The binder covers a surface near the C-terminal end of universal stress protein F from Enterobacteriaceae, where a greasy loop leads into a short helix and then a beta strand. A 76-residue minibinder, it pairs its second strand with that target strand and lays its helix across the target's loop and helix.

Target sequence: MTRKLLIPVDVTESELAHTIITHTQNESRFDTAEIHFLSVVQPFPYYPALGGRHSVHIPSIDELVDDARKTLEKTVRNFELPDVKTFVHVIAGSPKDKILEMAEKLSIDLIIISSRRDKFTKFLLGSTTSAVVRHAECPVLVVR

Starting binder: HHNHRPGQRQLLIIRLRIRNPDGKIIHALIIIEVDGDETDDEVYEQAREIVEEIDNADDDPDMEIVEAVIEIEDLD

The predicted pose of the binder on its target:
């Protein structure tokens, strides 16, 4: 009766959000109770914290998550989903692992994920998307 | 599958059956809207590449794609 959608959003790629918006709006018109937006933030891989007074401020993981949340909330407003409950999740970690974990945790009925169309690798989904399709136990709508 | 008109929107639908290490069948469904400028042959080739990418995404020798059904549907 009520479906739960999971929409992973890469806040660093604004063009991908446009292709997902239309498909999300279409899916929201039928049997959709909740839409969960997820951005996964990867920690900065190098952190040369010397602790000296000359150090430039390097954002903590909490600051990175907070910044990503603000960006995601702005992006979600572009989806214009006034009659559907929406939730925003920002989690640190590996994108493929966290997407799959969230889908299981929330009993997601459909994952809507974008796939980049690259002129050099136009036939590939990318490692995150391909892993999600392979391991998800619900349908995955891949928008290209 | 060659009855494609330029500019017509299409859905590429890929249905997978995947055997996990326990021998259980897991179903996956991939639905991709494709550009109206591609021929059916180009869309089928794209689908085959996608299936191969998914098949190679995991190095578990006991997990395999046991069926892939590829369909192209016109959108209105």
């Amino acid at each position: 009766m009520t479906r739960k959608l999971l929409i992973p959003v890469d806040v660093t790629e604004s063009e991908l959000a446009h292709t997902i918006i239309t498909h999300t709006q279409n899916e929201s018109r039928f049997d959709t109770a909740e839409i969960h937006f997820l951005s996964v933030v990867q920690p900065f891989p190098y952190y040369p914290a010397l602790g000296g007074r000359h150090s430039v401020h390097i954002p903590s993981i909490d600051e990175l998550v907070d910044d990503a949340r603000k960006t995601l909330e702005k992006t979600v407003r572009n989806f214009e989903l006034p009659d559907v409950k929406t939730f925003v999740h920002v989690i640190a970690g590996s994108p493929k692992d966290k997407i799959l974990e969230m889908a299981e945790k929330l009993s997601i009925d459909l994952i809507i994920i974008s796939s980049r169309r690259d002129k050099f690798t136009k036939f590939l989904l990318g490692s995150t998307t391909s892993a999600v399709v392979r391991h998800a136990e619900c349908p995955v709508l891949v928008v290209r | 599958h060659h009855n494609h008109r330029p500019g017509q929107r299409q859905l590429l639908i890929i249905r997978l059956r995947i055997r996990n290490p326990d021998g259980k069948i897991i179903h996956a469904l991939i639905i991709i809207e494709v550009d109206g400028d591609e021929t059916d042959d180009e869309v089928y080739e794209q689908a085959r590449e996608i299936v191969e990418e998914i098949d190679n995404a995991d190095d578990d020798p006991d997990m395999e794609i046991v069926e892939a059904v590829i369909e192209i549907e016109d959108l209105d």

All structures and binding outcomes here are computational estimates, and none has been measured. Each variant adds a mutation to the working design, the best binder so far.

## I30Y

I30, on the binder's second strand, rests against target V133 and V142. Compared with the working design, I30Y shows a predicted loss of affinity. No reliable bound arrangement emerges, perhaps because tyrosine is too bulky beside the paired strands.

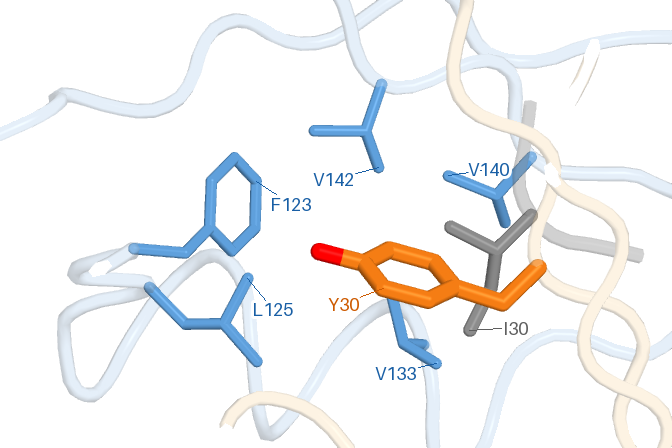
I30Y near target V133 and V142, with the old side chain gray, the new one orange and target residues blue. These views use one predicted model apiece and draw its polar contacts as dashes; a bond that most other predictions lack is treated as absent in the text.

## D55N

The binder's helix residue D55 makes a backbone hydrogen bond to target R134. With D55N, modelled association is on par with the working design. Asparagine keeps no lasting contact, suggesting that this bond matters little. D55 stays.

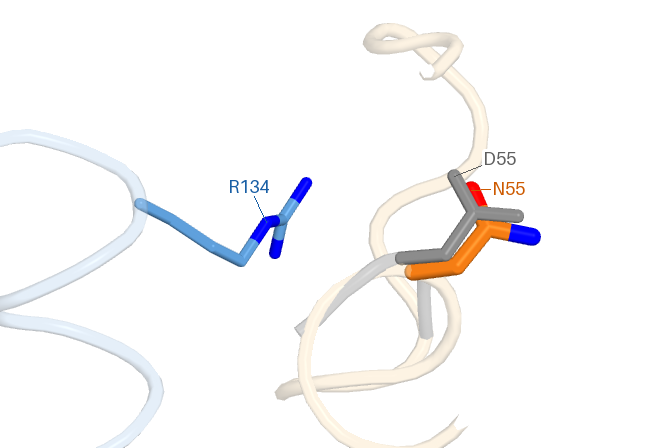
D55N beside target R134.

## E33D

E33, on the binder's second strand, hydrogen-bonds to target H23. The E33D variant looks neither better nor worse in the prediction. The shorter acid only grazes target R117 and R144, so the H23 bond seems dispensable. E33 is retained.

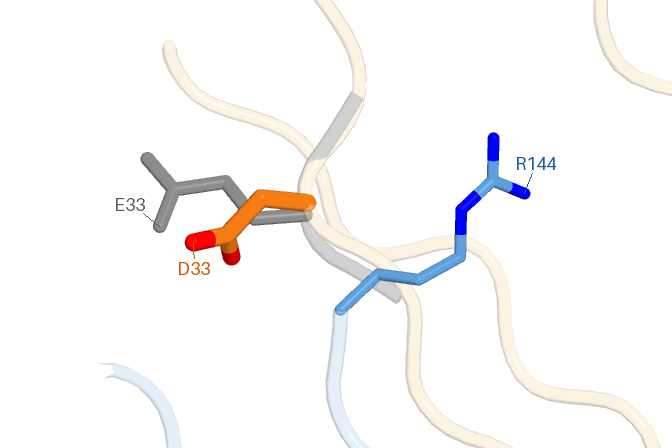
E33D near target R144, with the old binder overlaid on the new pose.

## I31M

On the same strand, I31 touches target L141 and pairs backbones with V142. After I31M, computed affinity is about the same. Methionine preserves both interactions, which probably explains the tie, and I31 stays.

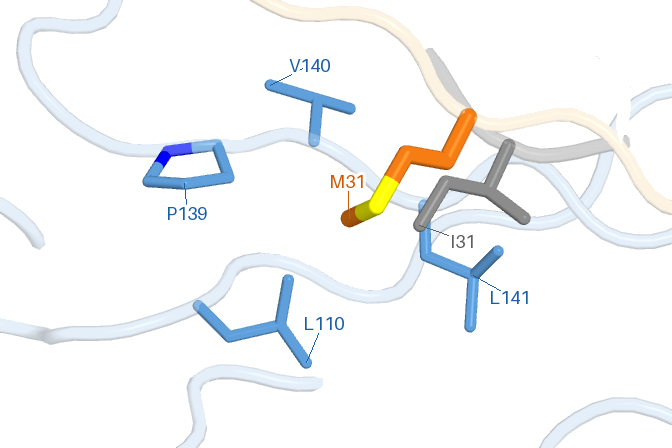
I31M with target L110, P139, V140 and L141.

## M63V

M63, in a binder loop, leans on target R134 and H135. With M63V in place, the binder is predicted to far outperform the working design. Valine keeps only the R134 contact, while binder I30 gains one with target L125. A compact side chain may let the binder seat better, though the contacts hardly explain so large a gain. M63V is carried forward.

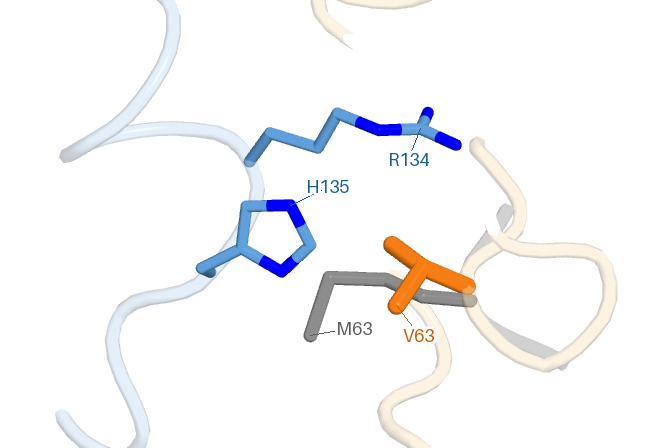
M63V beside target R134 and H135, with the old binder overlaid on the new pose.

## L16G

L16, on the binder's first strand, just brushes target V133. Relative to the working design, L16G shows a computed loss of affinity. Glycine makes no stable contact, and binder I30 loses target L125. Leucine probably braces the interface from behind.

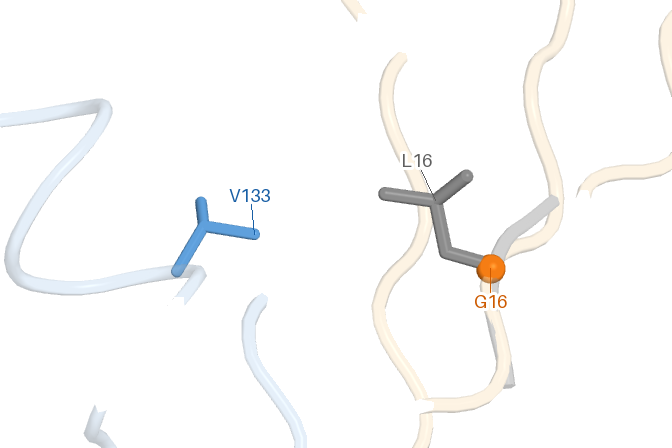
L16G near target V133.

## I26R

I26, on the binder's second strand, lies against target E137 and C138. For I26R, predicted association is strongly disfavored. Arginine hydrogen-bonds to the backbone of target V133, R134 and A136, but binder D58 loses contacts with R134. That disruption, or the cost of partly burying a charge, may outweigh the new bonds.

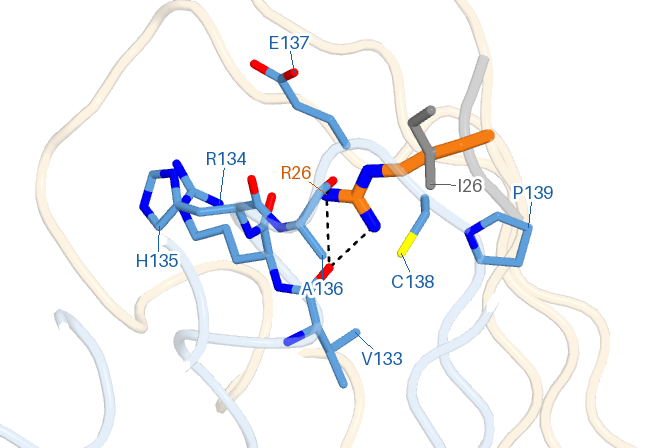
I26R alongside target V133 through P139.

## A57V

A57, on the binder's helix, only skims target S130, A131 and R134. The A57V variant looks like a better binder in the model. Valine nestles against these residues, binder I50 reaches target F123, and binder E53 gains a hydrogen bond to S130. The extra methyl groups likely fill a gap between the helices. A57V joins the working design.

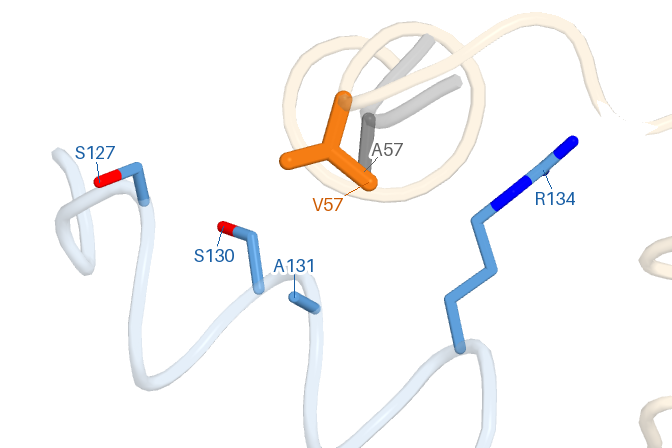
A57V with target S127, S130, A131 and R134.

## I18Y

I18, on the binder's first strand, now contacts target V133. After I18Y, predicted affinity is much lower. Tyrosine touches both V133 and R134, so lost contact is not the explanation. Its large, polar-tipped ring may fit poorly here.

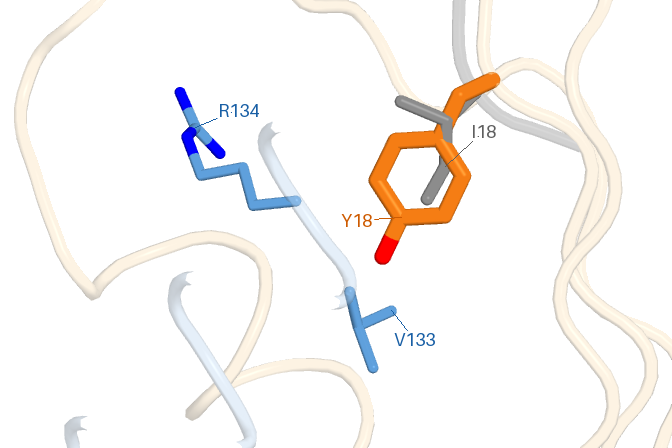
I18Y beside target V133 and R134.

## E53K

The binder's helix residue E53 sits against target L124, L125 and S130, hydrogen-bonding to S130 and the backbone of L125 and G126. With E53K, the binder is expected to fall far behind the working design. Lysine merely touches S130. It cannot accept hydrogen bonds from backbone amides as glutamate can, which likely releases the target's loop.

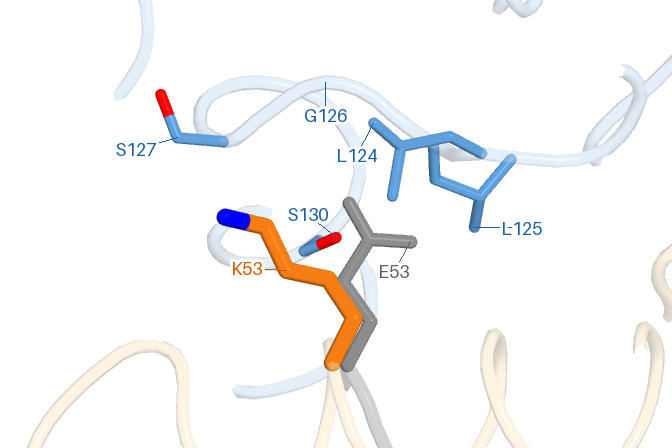
E53K with target L124 through S127, and S130.

## I54H

Next along the binder's helix, I54 nests among target L125, S130, V133 and R134. Against the working design, I54H shows a large predicted loss of affinity. The model finds no dependable placement, plausibly because a polar ring suits this largely greasy patch poorly.

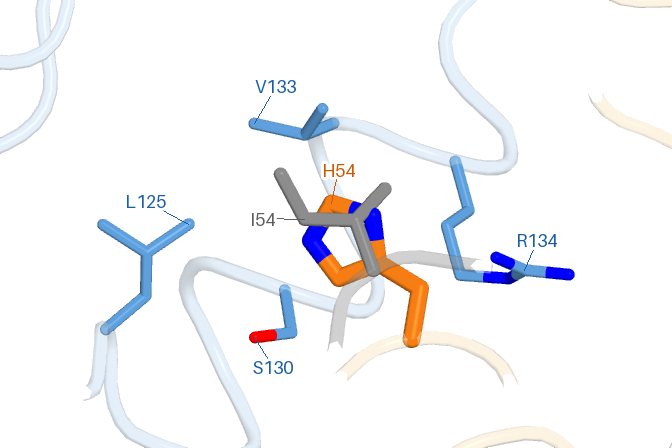
I54H amid target L125, S130, V133 and R134.

## D58Q

D58, in the loop after the binder's helix, makes a salt bridge and backbone hydrogen bond with target R134, and hydrogen-bonds to H135. For D58Q, modelled association is disfavored. Glutamine holds neither partner, suggesting that the negative charge secures this loop.

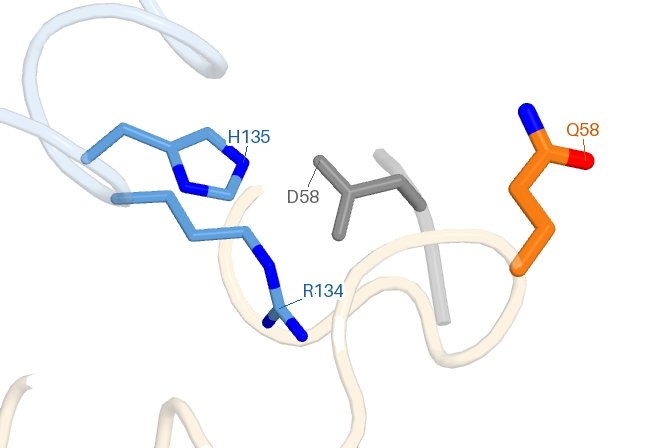
D58Q near target R134 and H135.

## I54T

The binder's helix residue I54 spans target L125, S130, V133 and R134. The I54T variant looks like a worse binder in the prediction. Threonine retains V133 and R134 but loses L125 and S130. Although branched like isoleucine, it is probably too short and polar.

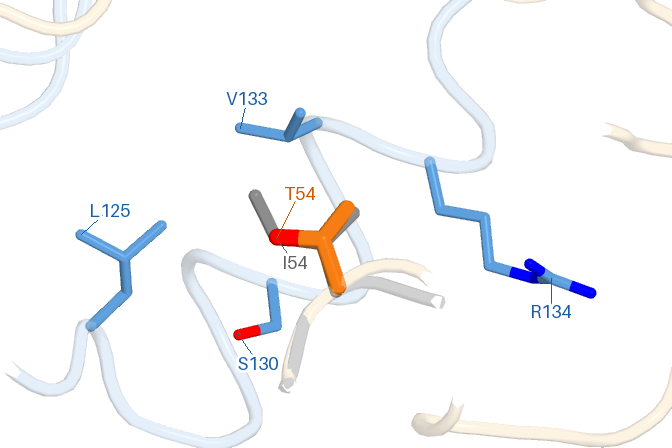
I54T with target L125, S130, V133 and R134.

## I50K

I50, a turn earlier on the binder's helix, meets target F123 and L125. After I50K, computed affinity is far lower. Lysine keeps only L125, and binder E49 also loses F123. A charge is likely unwelcome between these hydrophobic side chains.

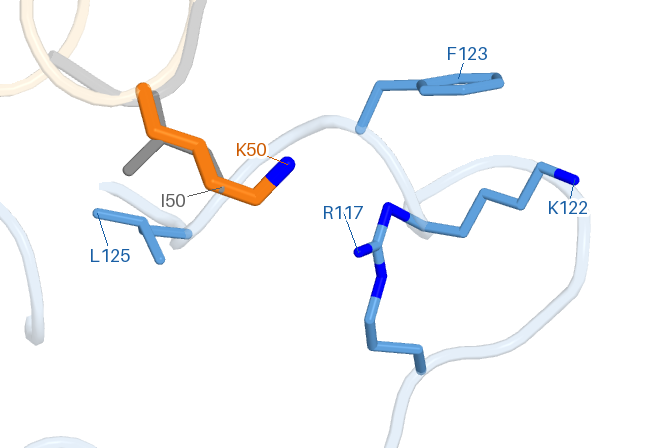
I50K near target R117, K122, F123 and L125.

## I18G

I18 reaches target V133 from the binder's first strand. With I18G in place, the binder is predicted to underperform the working design by a wide margin. That contact disappears, as does binder D58's salt bridge to target R134. Glycine may both leave a cavity and loosen the strand.

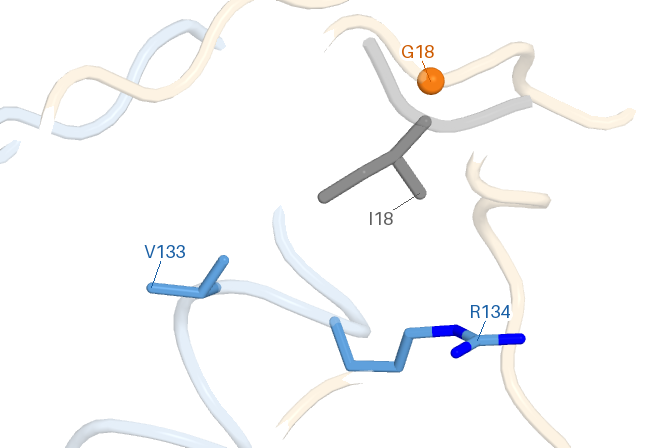
I18G beside target V133 and R134.

## A28I

A28, on the binder's second strand, lightly contacts target V133 and V140. Compared with the working design, A28I shows a modelled loss of affinity. Isoleucine presses against both, but binder I54 loses packing with target S130 and R134. The added bulk may nudge the binder's helix aside.

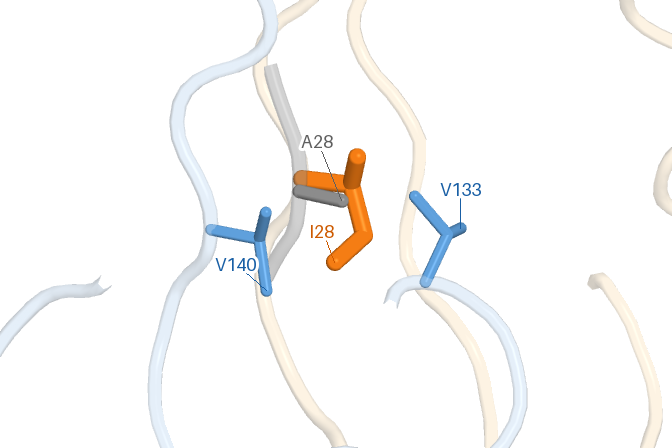
A28I with target V133 and V140.

## D58H

The binder's loop residue D58 holds target R134 and H135. For D58H, predicted association is strongly disfavored. Histidine makes no lasting contact, and binder D55 loses its salt bridge to R134. Like glutamine, it removes the negative charge, and its rigid ring may be harder still to accommodate.

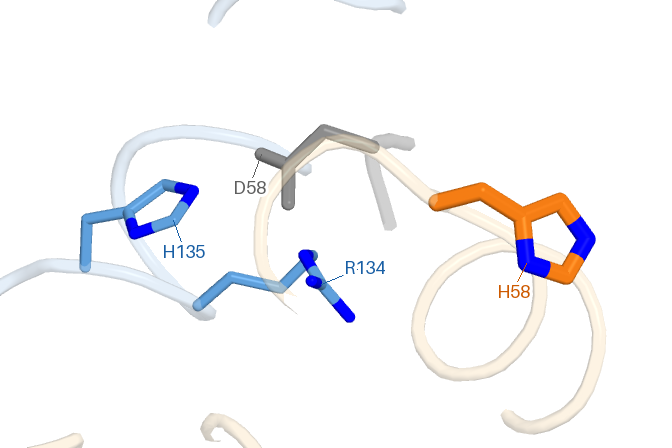
D58H near target R134 and H135.

## What the target wants

The best design carries M63V+A57V. It is predicted to bind far better than the start, with a confidently modelled interface.

Final binder: HHNHRPGQRQLLIIRLRIRNPDGKIIHALIIIEVDGDETDDEVYEQAREIVEEIDNVDDDPDVEIVEAVIEIEDLD

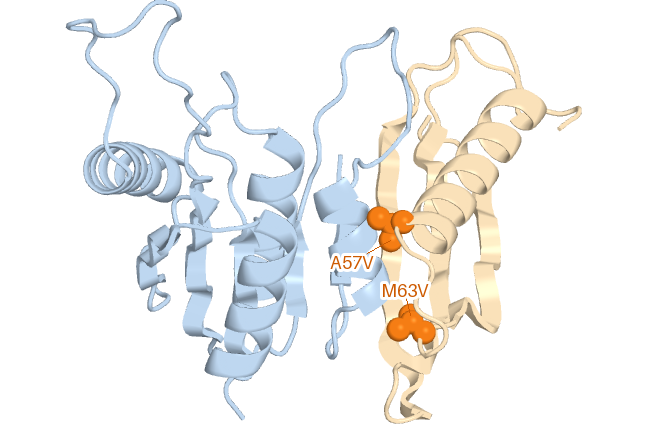
The final complex, with the target pale blue, the binder pale orange and the side chains of V57 and V63 as orange spheres.

The predictions favor a binder whose H27, L29 and I31 pair backbones with the target's last strand, backed by aliphatic side chains. Isoleucines at binder positions 18, 30, 50 and 54 cover target F123, L125, V133 and V142, with binder L16 apparently in support. Valine is preferred at 57 and 63, against the target's helix. Acids are favored at binder 53, facing the backbone of the target's loop, and at 58, facing target R134 and H135. Binder positions 31, 33 and 55 tolerate the conservative changes tried.

The predictions argue against rings at binder positions 18, 30, 54 and 58, positive charges at 26, 50 and 53, glycine at 16 or 18, a polar side chain at 54 and extra bulk at 28. Added contacts alone do not make a better design: a side chain has to fit without unsettling its neighbors.